# Reviewing a minibinder interface on a restriction endonuclease

The target is a restriction endonuclease from Pseudomonadota, or possibly one domain of it: MLNQSKKSKRQKTKDNVKEIQNEIRKSLVDRESLQQQLYSLLPFVGTQQGGYDFEKWFYEALDYSDIQSRTPYKVDGRQIDGSLTIDGTTYLVELKFTKNQTGSEVIDSFKAKIDKMADNTMGIFVSMSGYSSQAIKEASGRRTTLLLLESSHLFTFLQGIESLKDIIRRSRRHVS

The starting design is a 66-residue minibinder: MSLMDEFYRRFPQFRDDDDDDLPSYQLIEFIALFFRDRGATPEQIREFRREYRRRRREFERRRRRR

The predicted pose of the binder on its target:
Amino acid sequence: MLNQSKKSKRQKTKDNVKEIQNEIRKSLVDRESLQQQLYSLLPFVGTQQGGYDFEKWFYEALDYSDIQSRTPYKVDGRQIDGSLTIDGTTYLVELKFTKNQTGSEVIDSFKAKIDKMADNTMGIFVSMSGYSSQAIKEASGRRTTLLLLESSHLFTFLQGIESLKDIIRRSRRHVS
Amino acid sequence: MSLMDEFYRRFPQFRDDDDDDLPSYQLIEFIALFFRDRGATPEQIREFRREYRRRRREFERRRRRR
Repeated sequence: MLNQSKKSKRQKTKDNVKEIQNEIRKSLVDRESLQQQLYSLLPFVGTQQGGYDFEKWFYEALDYSDIQSRTPYKVDGRQIDGSLTIDGTTYLVELKFTKNQTGSEVIDSFKAKIDKMADNTMGIFVSMSGYSSQAIKEASGRRTTLLLLESSHLFTFLQGIESLKDIIRRSRRHVS
Repeated sequence: MSLMDEFYRRFPQFRDDDDDDLPSYQLIEFIALFFRDRGATPEQIREFRREYRRRRREFERRRRRR
């Protein structure tokens, strides 16, 4: 009994120290590793695997940025979209890691998905290749329900010029 | 070897013949930053951007003539 109690306490303390050490290391060096990870994905632009890895990468960037998020999830054969929450607002997240600009049909489809959610739900689209003129027009011709991010926003974050959270906040002000 | 040649060597998925696979300006700018971080000089980067803009203009001219 005493030995089990001591061992349990000692193991719990070791686990806590490991978590603290990992968080410090993550906070100090993860932006550089995030940049190198994204660079390593560049040869896979336009592939299905590249798209999945870019999505995984983005959620790691959200975690690094202390942005509350939920990754995409399957239940009973149904895909549940990922999301993030900033300042009490929940945003559905969709990403594109393709060669060409994201077109208006893709943006319209995402807006329809947002419209099915609660009234206080918005969306964030992240397109490595940006957006066509028609897609931008479609996103900007209505009340601010959809934010558009692209490679320049990701670079600004990765270079440490602006936090991802502040980029999203600034993007929301721009479209309002 | 120019950065445009290096680009097609590293990213062969863009070598296909079609004009619909010309990378977006946004993606090209991010790849230019990748090259900078790998030691490309500012002059090499300017030439890479210049060559892309030239190819983009030619691509857009062909589309308008259709």

The site combines hydrophobic side chains on the target's helices (L38, Y39, L42, F155) with loops around P43–V45, K99–Q101 and M128–G130. The binder's second helix sets F30 among the hydrophobic residues, with L33 and F34 alongside, while the long loop preceding that helix runs past the target's loops.

All structures and effects here come from computational prediction, and none has been confirmed by experiment. Each mutant is made from, and compared with, the incumbent, the best design up to that point.

## The binder's loop and the target's hydrophobic patch

D21S+L22R is expected to reduce affinity. Both binder loop positions only graze target K99 and N100, before and after, so the contacts do not explain the loss. Replacing an acid and adding an arginine near a lysine may be electrostatically unfavorable.

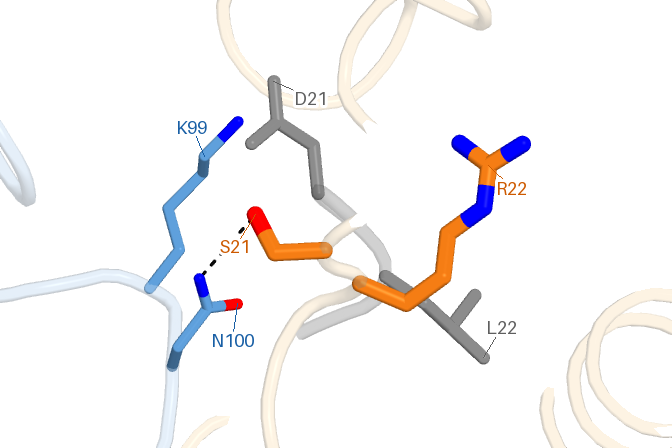
D21S+L22R beside target K99 and N100, with old side chains in gray, new ones in orange and target residues in blue. The close-ups each come from a single predicted structure, whose polar contacts are dashed; a bond that most other predictions lack is treated as absent in the text.

With F11Y+L33A, predicted affinity falls sharply. Binder Y11 still rests against target L42 and P43, and A33 still reaches target F155. However, binder I31 and F34 lose target L42, and binder D37 stops packing against target Y39. Although binder D21 gains contact with target K99, the helix appears less well seated.

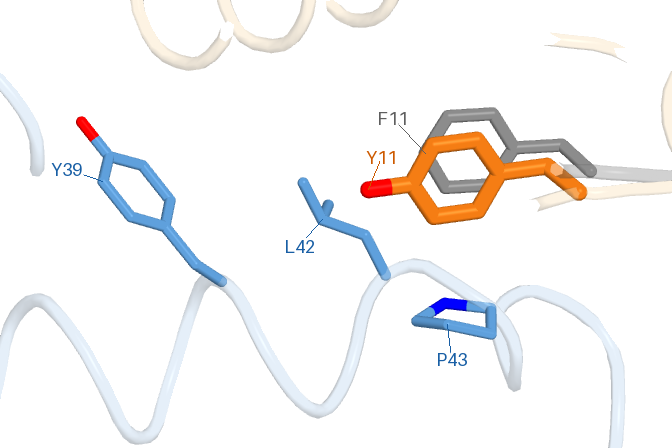
F11Y with target Y39, L42 and P43.

Q26D+F30I comes out far behind in the prediction, with no reliable placement of the binder. In the incumbent, F30 nestles among target L38, Y39, L42, M128, S151 and F155, and Q26 hydrogen-bonds to target Q101. Isoleucine may underfill that pocket, while aspartate brings a negative charge near target E150. Either could be responsible.

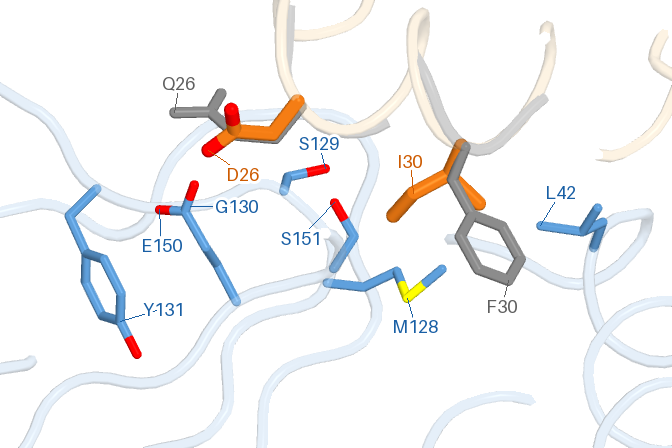
Q26D+F30I laid onto the earlier design's pose, with target L42, M128–Y131, E150 and S151.

For F11Y+L33M, predicted affinity decreases. Both new side chains keep their predecessors' partners, but binder I31 and F34 again lose target L42. This mutant differs from F11Y+L33A only at position 33 and suffers less, suggesting that methionine covers target F155 better than alanine does.

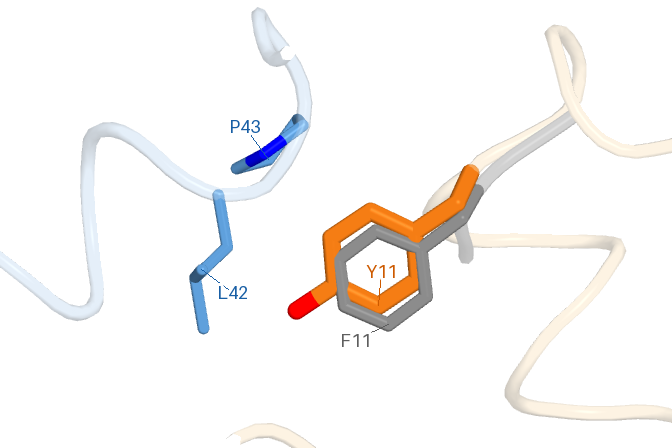
F11Y with target L42 and P43.

F14Y+F34K is expected to reduce affinity greatly, and its binding arrangement is uncertain. Binder F14 originally lies against target V45 and K99, and F34 against target Y39 and L42. A charged lysine on that largely nonpolar surface is a plausible cause, though the added hydroxyl at position 14 could contribute.

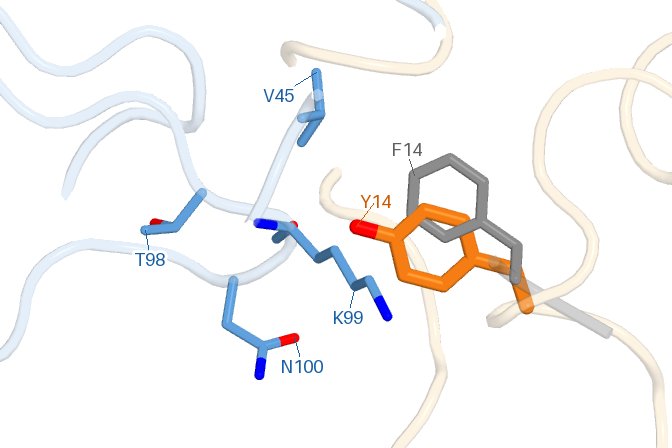
F14Y laid onto the earlier design's pose, with target V45, T98, K99 and N100.

## Target F155, Y39 and the loops nearby

With L33F+F34Y, predicted affinity rises. The partners are unchanged: binder F33 meets target F155, and binder Y34 meets target Y39 and L42. A phenyl ring may offer F155 a broader surface than leucine does, and tyrosine preserves the ring at 34 while adding a polar tip. Their contributions cannot be separated, and both carry forward into the new incumbent.

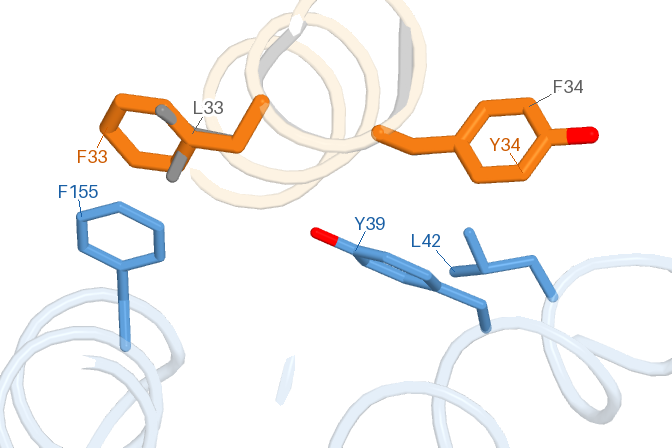
L33F+F34Y with target Y39, L42 and F155.

Q13N+F14L comes out ahead in the prediction. Binder N13 keeps glutamine's hydrogen bonds to the backbone of target L42 and P43 and adds one to the backbone of V45. The shorter amide seems to fit this loop closely. Binder L14 retains target V45 and K99, while the backbone hydrogen bond to K99 passes from binder position 13 to R15. The pair joins the incumbent.

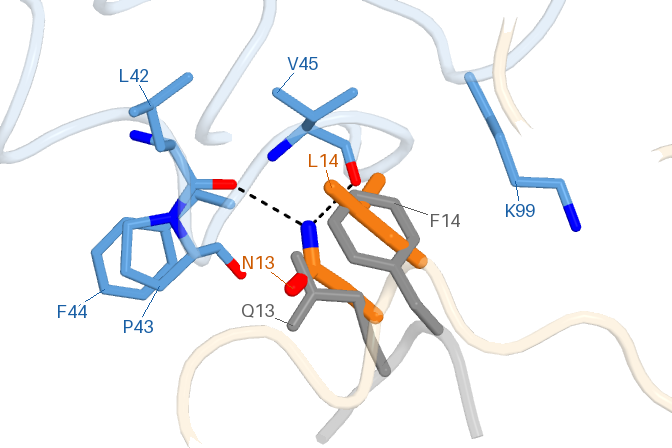
Q13N+F14L with target L42, P43, F44, V45 and K99.

Predicted affinity drops steeply for R10F+Q26H. Binder position 10 remains marginal to target P43. Binder H26 stays against target S129 and G130 and reaches E150, but lacks the hydrogen bond to Q101. Binder N13 also loses its bond to the target L42 backbone, so the disturbance extends beyond the mutated residues.

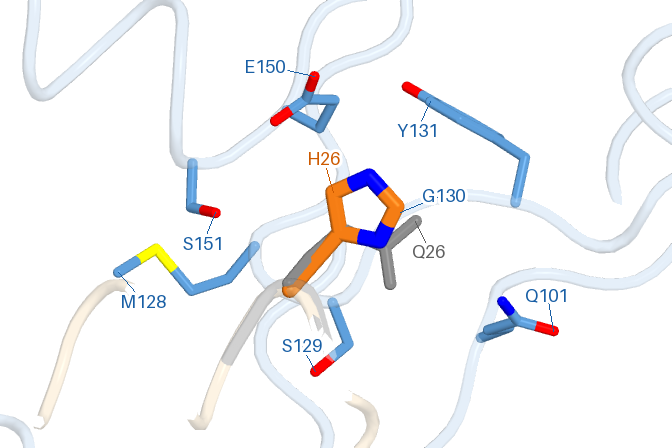
Q26H with target Q101, M128–Y131, E150 and S151.

F33Y+D37P falls far behind in the prediction. Binder Y33 still contacts target F155, but P37 gives up aspartate's hydrogen bonds to target Q35 and Y39 and has no lasting contact. Binder Y34 also loses target L42. Proline may distort the helix as well as removing polar contacts, although the tyrosine could share the blame.

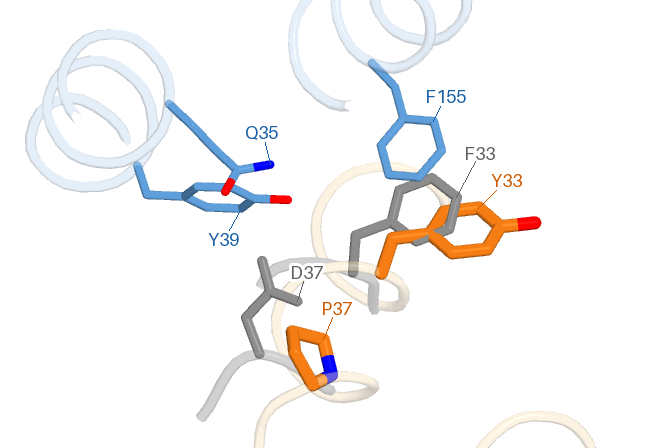
F33Y+D37P with target Q35, Y39 and F155.

N13F+F33I is expected to reduce affinity substantially, and the complex cannot be modelled with confidence. Phenylalanine's side chain cannot reproduce the hydrogen bonds from binder N13 to the target backbone, and isoleucine removes the ring facing target F155. Both are plausible liabilities.

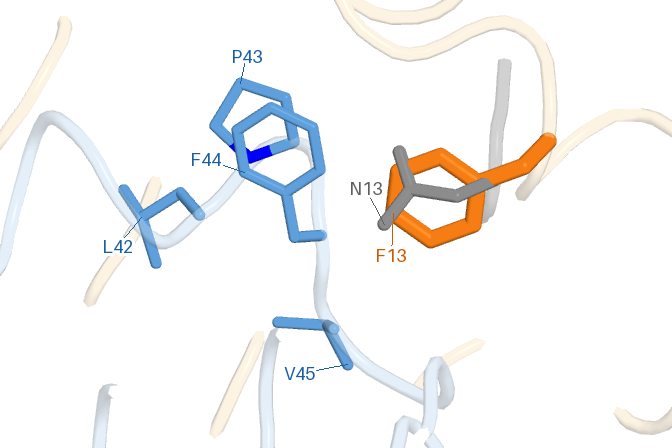
N13F with target L42, P43, F44 and V45.

## Around target S129 and K99

With S24T+Y34F, predicted affinity decreases. Binder T24 keeps serine's hydrogen bonds to target K99 and S129, but now also presses against N100 and Q101, and binder Q26 loses its bond to Q101. Binder F34 holds target Y39 but not L42. The extra methyl may crowd the loop, or the tyrosine hydroxyl may be missed.

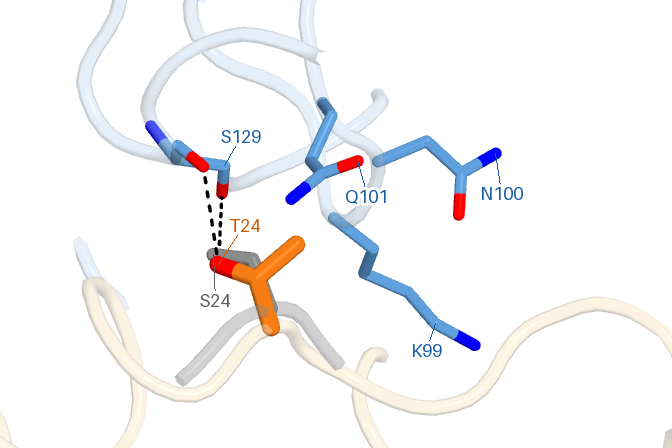
S24T with target K99, N100, Q101 and S129.

Y25G+Q26P leaves predicted affinity about the same, and the incumbent stays. Binder Y25 only brushes target Q101, so glycine has little contact to lose. Binder P26 gives up target Q101 and G130 but retains contact with S129 and the backbone hydrogen bond to S151. Proline is often tolerated near the start of a helix. The Q101 bond therefore looks dispensable, and its loss alone is unlikely to explain the earlier setbacks.

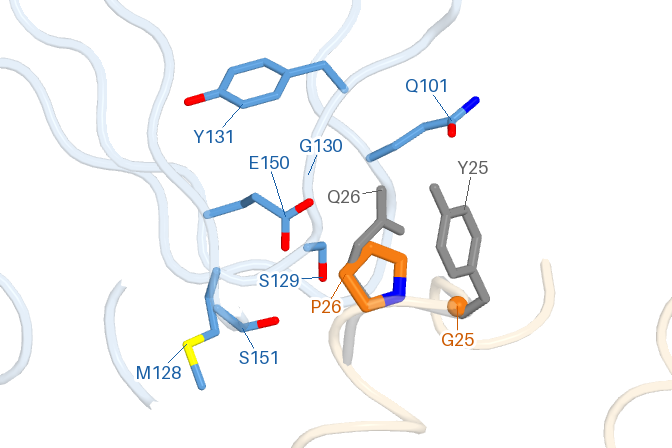
Y25G+Q26P with target Q101, M128–Y131, E150 and S151.

For L14W+R36L, predicted affinity falls markedly. Binder W14 still touches target V45 and K99, but neighboring N13 loses its bonds to the target L42 and V45 backbone and its packing against P43. The bulky indole may push the loop out of position. Binder L36 also loses arginine's faint contact with target F155 and Q159.

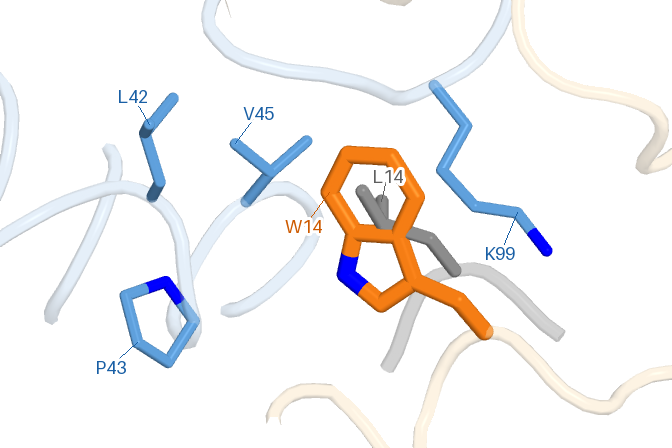
L14W with target L42, P43, V45 and K99.

P23S+F33W comes out behind in the prediction. Binder P23 lies against target K99, whereas serine only skims it and probably loosens the loop. Binder W33 keeps target F155 and extends to S152, but this wider contact brings no net benefit in this pairing.

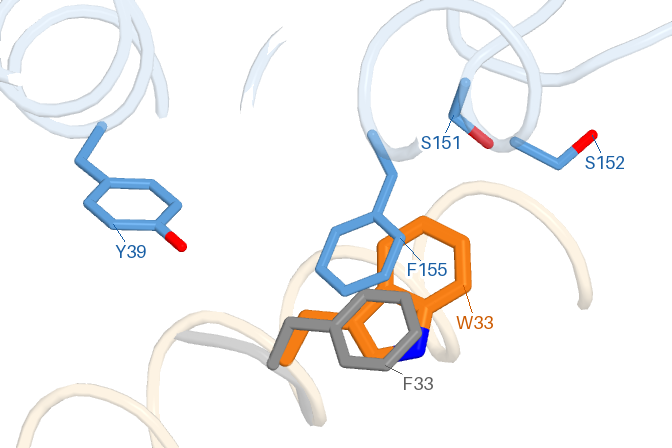
F33W with target Y39, S151, S152 and F155.

Predicted affinity decreases greatly with P23D+Y25W, which yields no dependable binding geometry. Aspartate might seem a natural partner for target K99, but it replaces a rigid proline that, as with P23S, may be shaping the binder's loop. Tryptophan also adds bulk near target Q101, so the cause is unresolved.

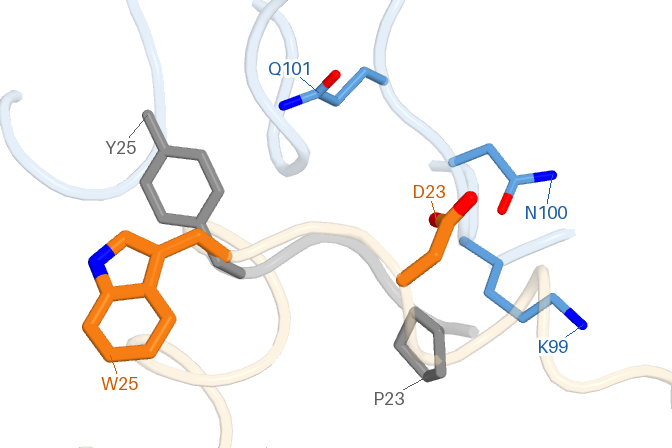
P23D+Y25W laid onto the earlier design's pose, with target K99, N100 and Q101.

## The target's L42–V45 stretch and the binder's loop

L14Q+Y34W is expected to reduce affinity severely. Binder Q14 trades nonpolar contact with target V45 for a hydrogen bond to its backbone, while binder N13 loses its bonds to target L42 and P43. The new amide may compete with its neighbor for this stretch of backbone. Binder W34 retains target Y39 and L42, though its size could carry a cost.

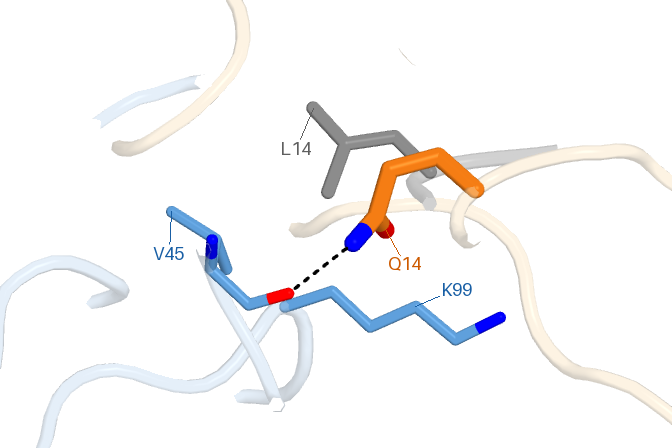
L14Q with target V45 and K99.

F11Y+N13F finishes far behind in the prediction. Binder Y11 keeps target L42 and P43, but F13 leaves the target backbone and lies against K99 instead. Binder L14 loses target V45 and K99, and binder R15 loses its bond to K99. New contacts from binder Q26 and L27 do not compensate, consistent with N13 holding the loop in register.

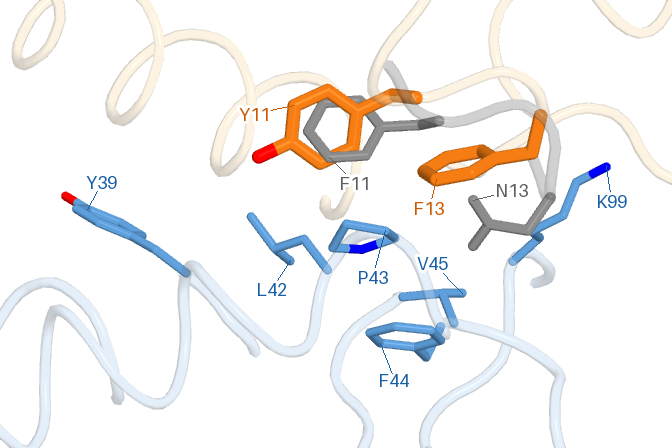
F11Y+N13F with target Y39, L42–V45 and K99.

R10A+L22A has essentially no effect on predicted affinity and is not carried forward. Binder position 10 stays at the fringe of target P43, and position 22 at the fringe of the K99–N100 loop. Binder D21 gains a hydrogen bond to target N100 without evident benefit. Neither original side chain seems to contribute much.

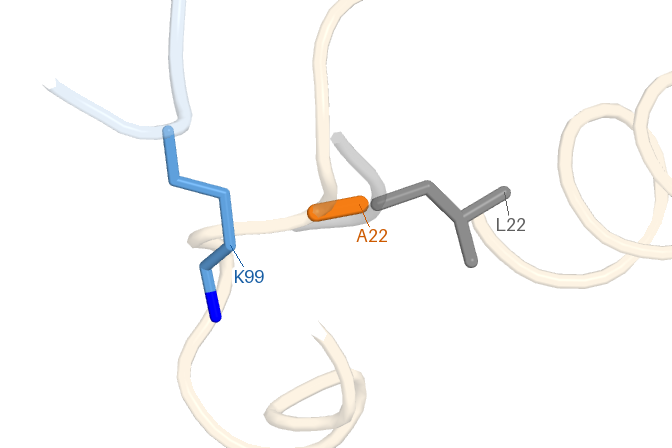
L22A with target K99.

## The assembled interface

The best design overall carries Q13N+F14L+L33F+F34Y: MSLMDEFYRRFPNLRDDDDDDLPSYQLIEFIAFYFRDRGATPEQIREFRREYRRRRREFERRRRRR

Its predicted affinity is far higher than that of the starting design, and its interface is modelled with confidence.

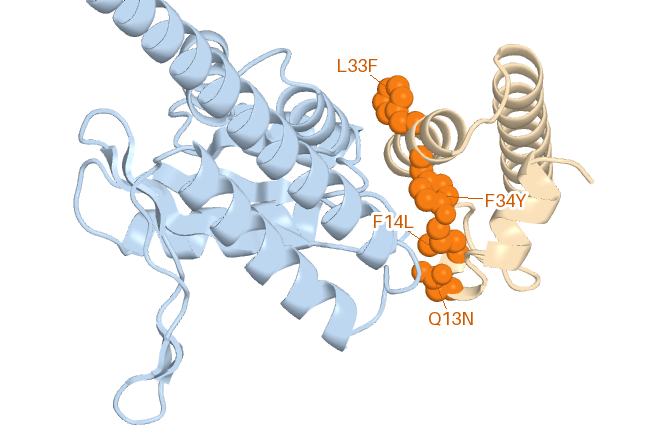
The whole final complex, with the target in pale blue, the binder in pale orange and side chains that differ from the start as orange spheres.

## What this target wants from a binder

On the binder's helix, the predictions favor an aromatic cluster: F30 in the pocket around target L42 and M128, F33 against target F155, and Y34 across target Y39 and L42. Binder I31 adds contact with L42, and D37 supplies hydrogen bonds to target Q35 and Y39.

In the binder's loop, they favor a short amide at 13 to engage the target's L42–V45 backbone, with a moderate-sized hydrophobic residue, leucine, at 14. F11 covers target L42 and P43, P23 rests against target K99, and a small hydroxyl side chain at 24 bonds to target S129. Binder positions 10, 22, 25 and 26 allow some latitude, though only particular substitutions are shown to be tolerated.

The predictions disfavor mutants with tyrosine at 11, phenylalanine at 13, tryptophan or a polar group at 14, or a replacement for P23. They also disfavor those with a smaller side chain at 30, alanine at 33, lysine or tryptophan at 34, or proline at 37. Because every mutation comes paired with another, these preferences are inferences, and the safest course is to preserve the loop's backbone hydrogen bonds and the helix's aromatic contacts together.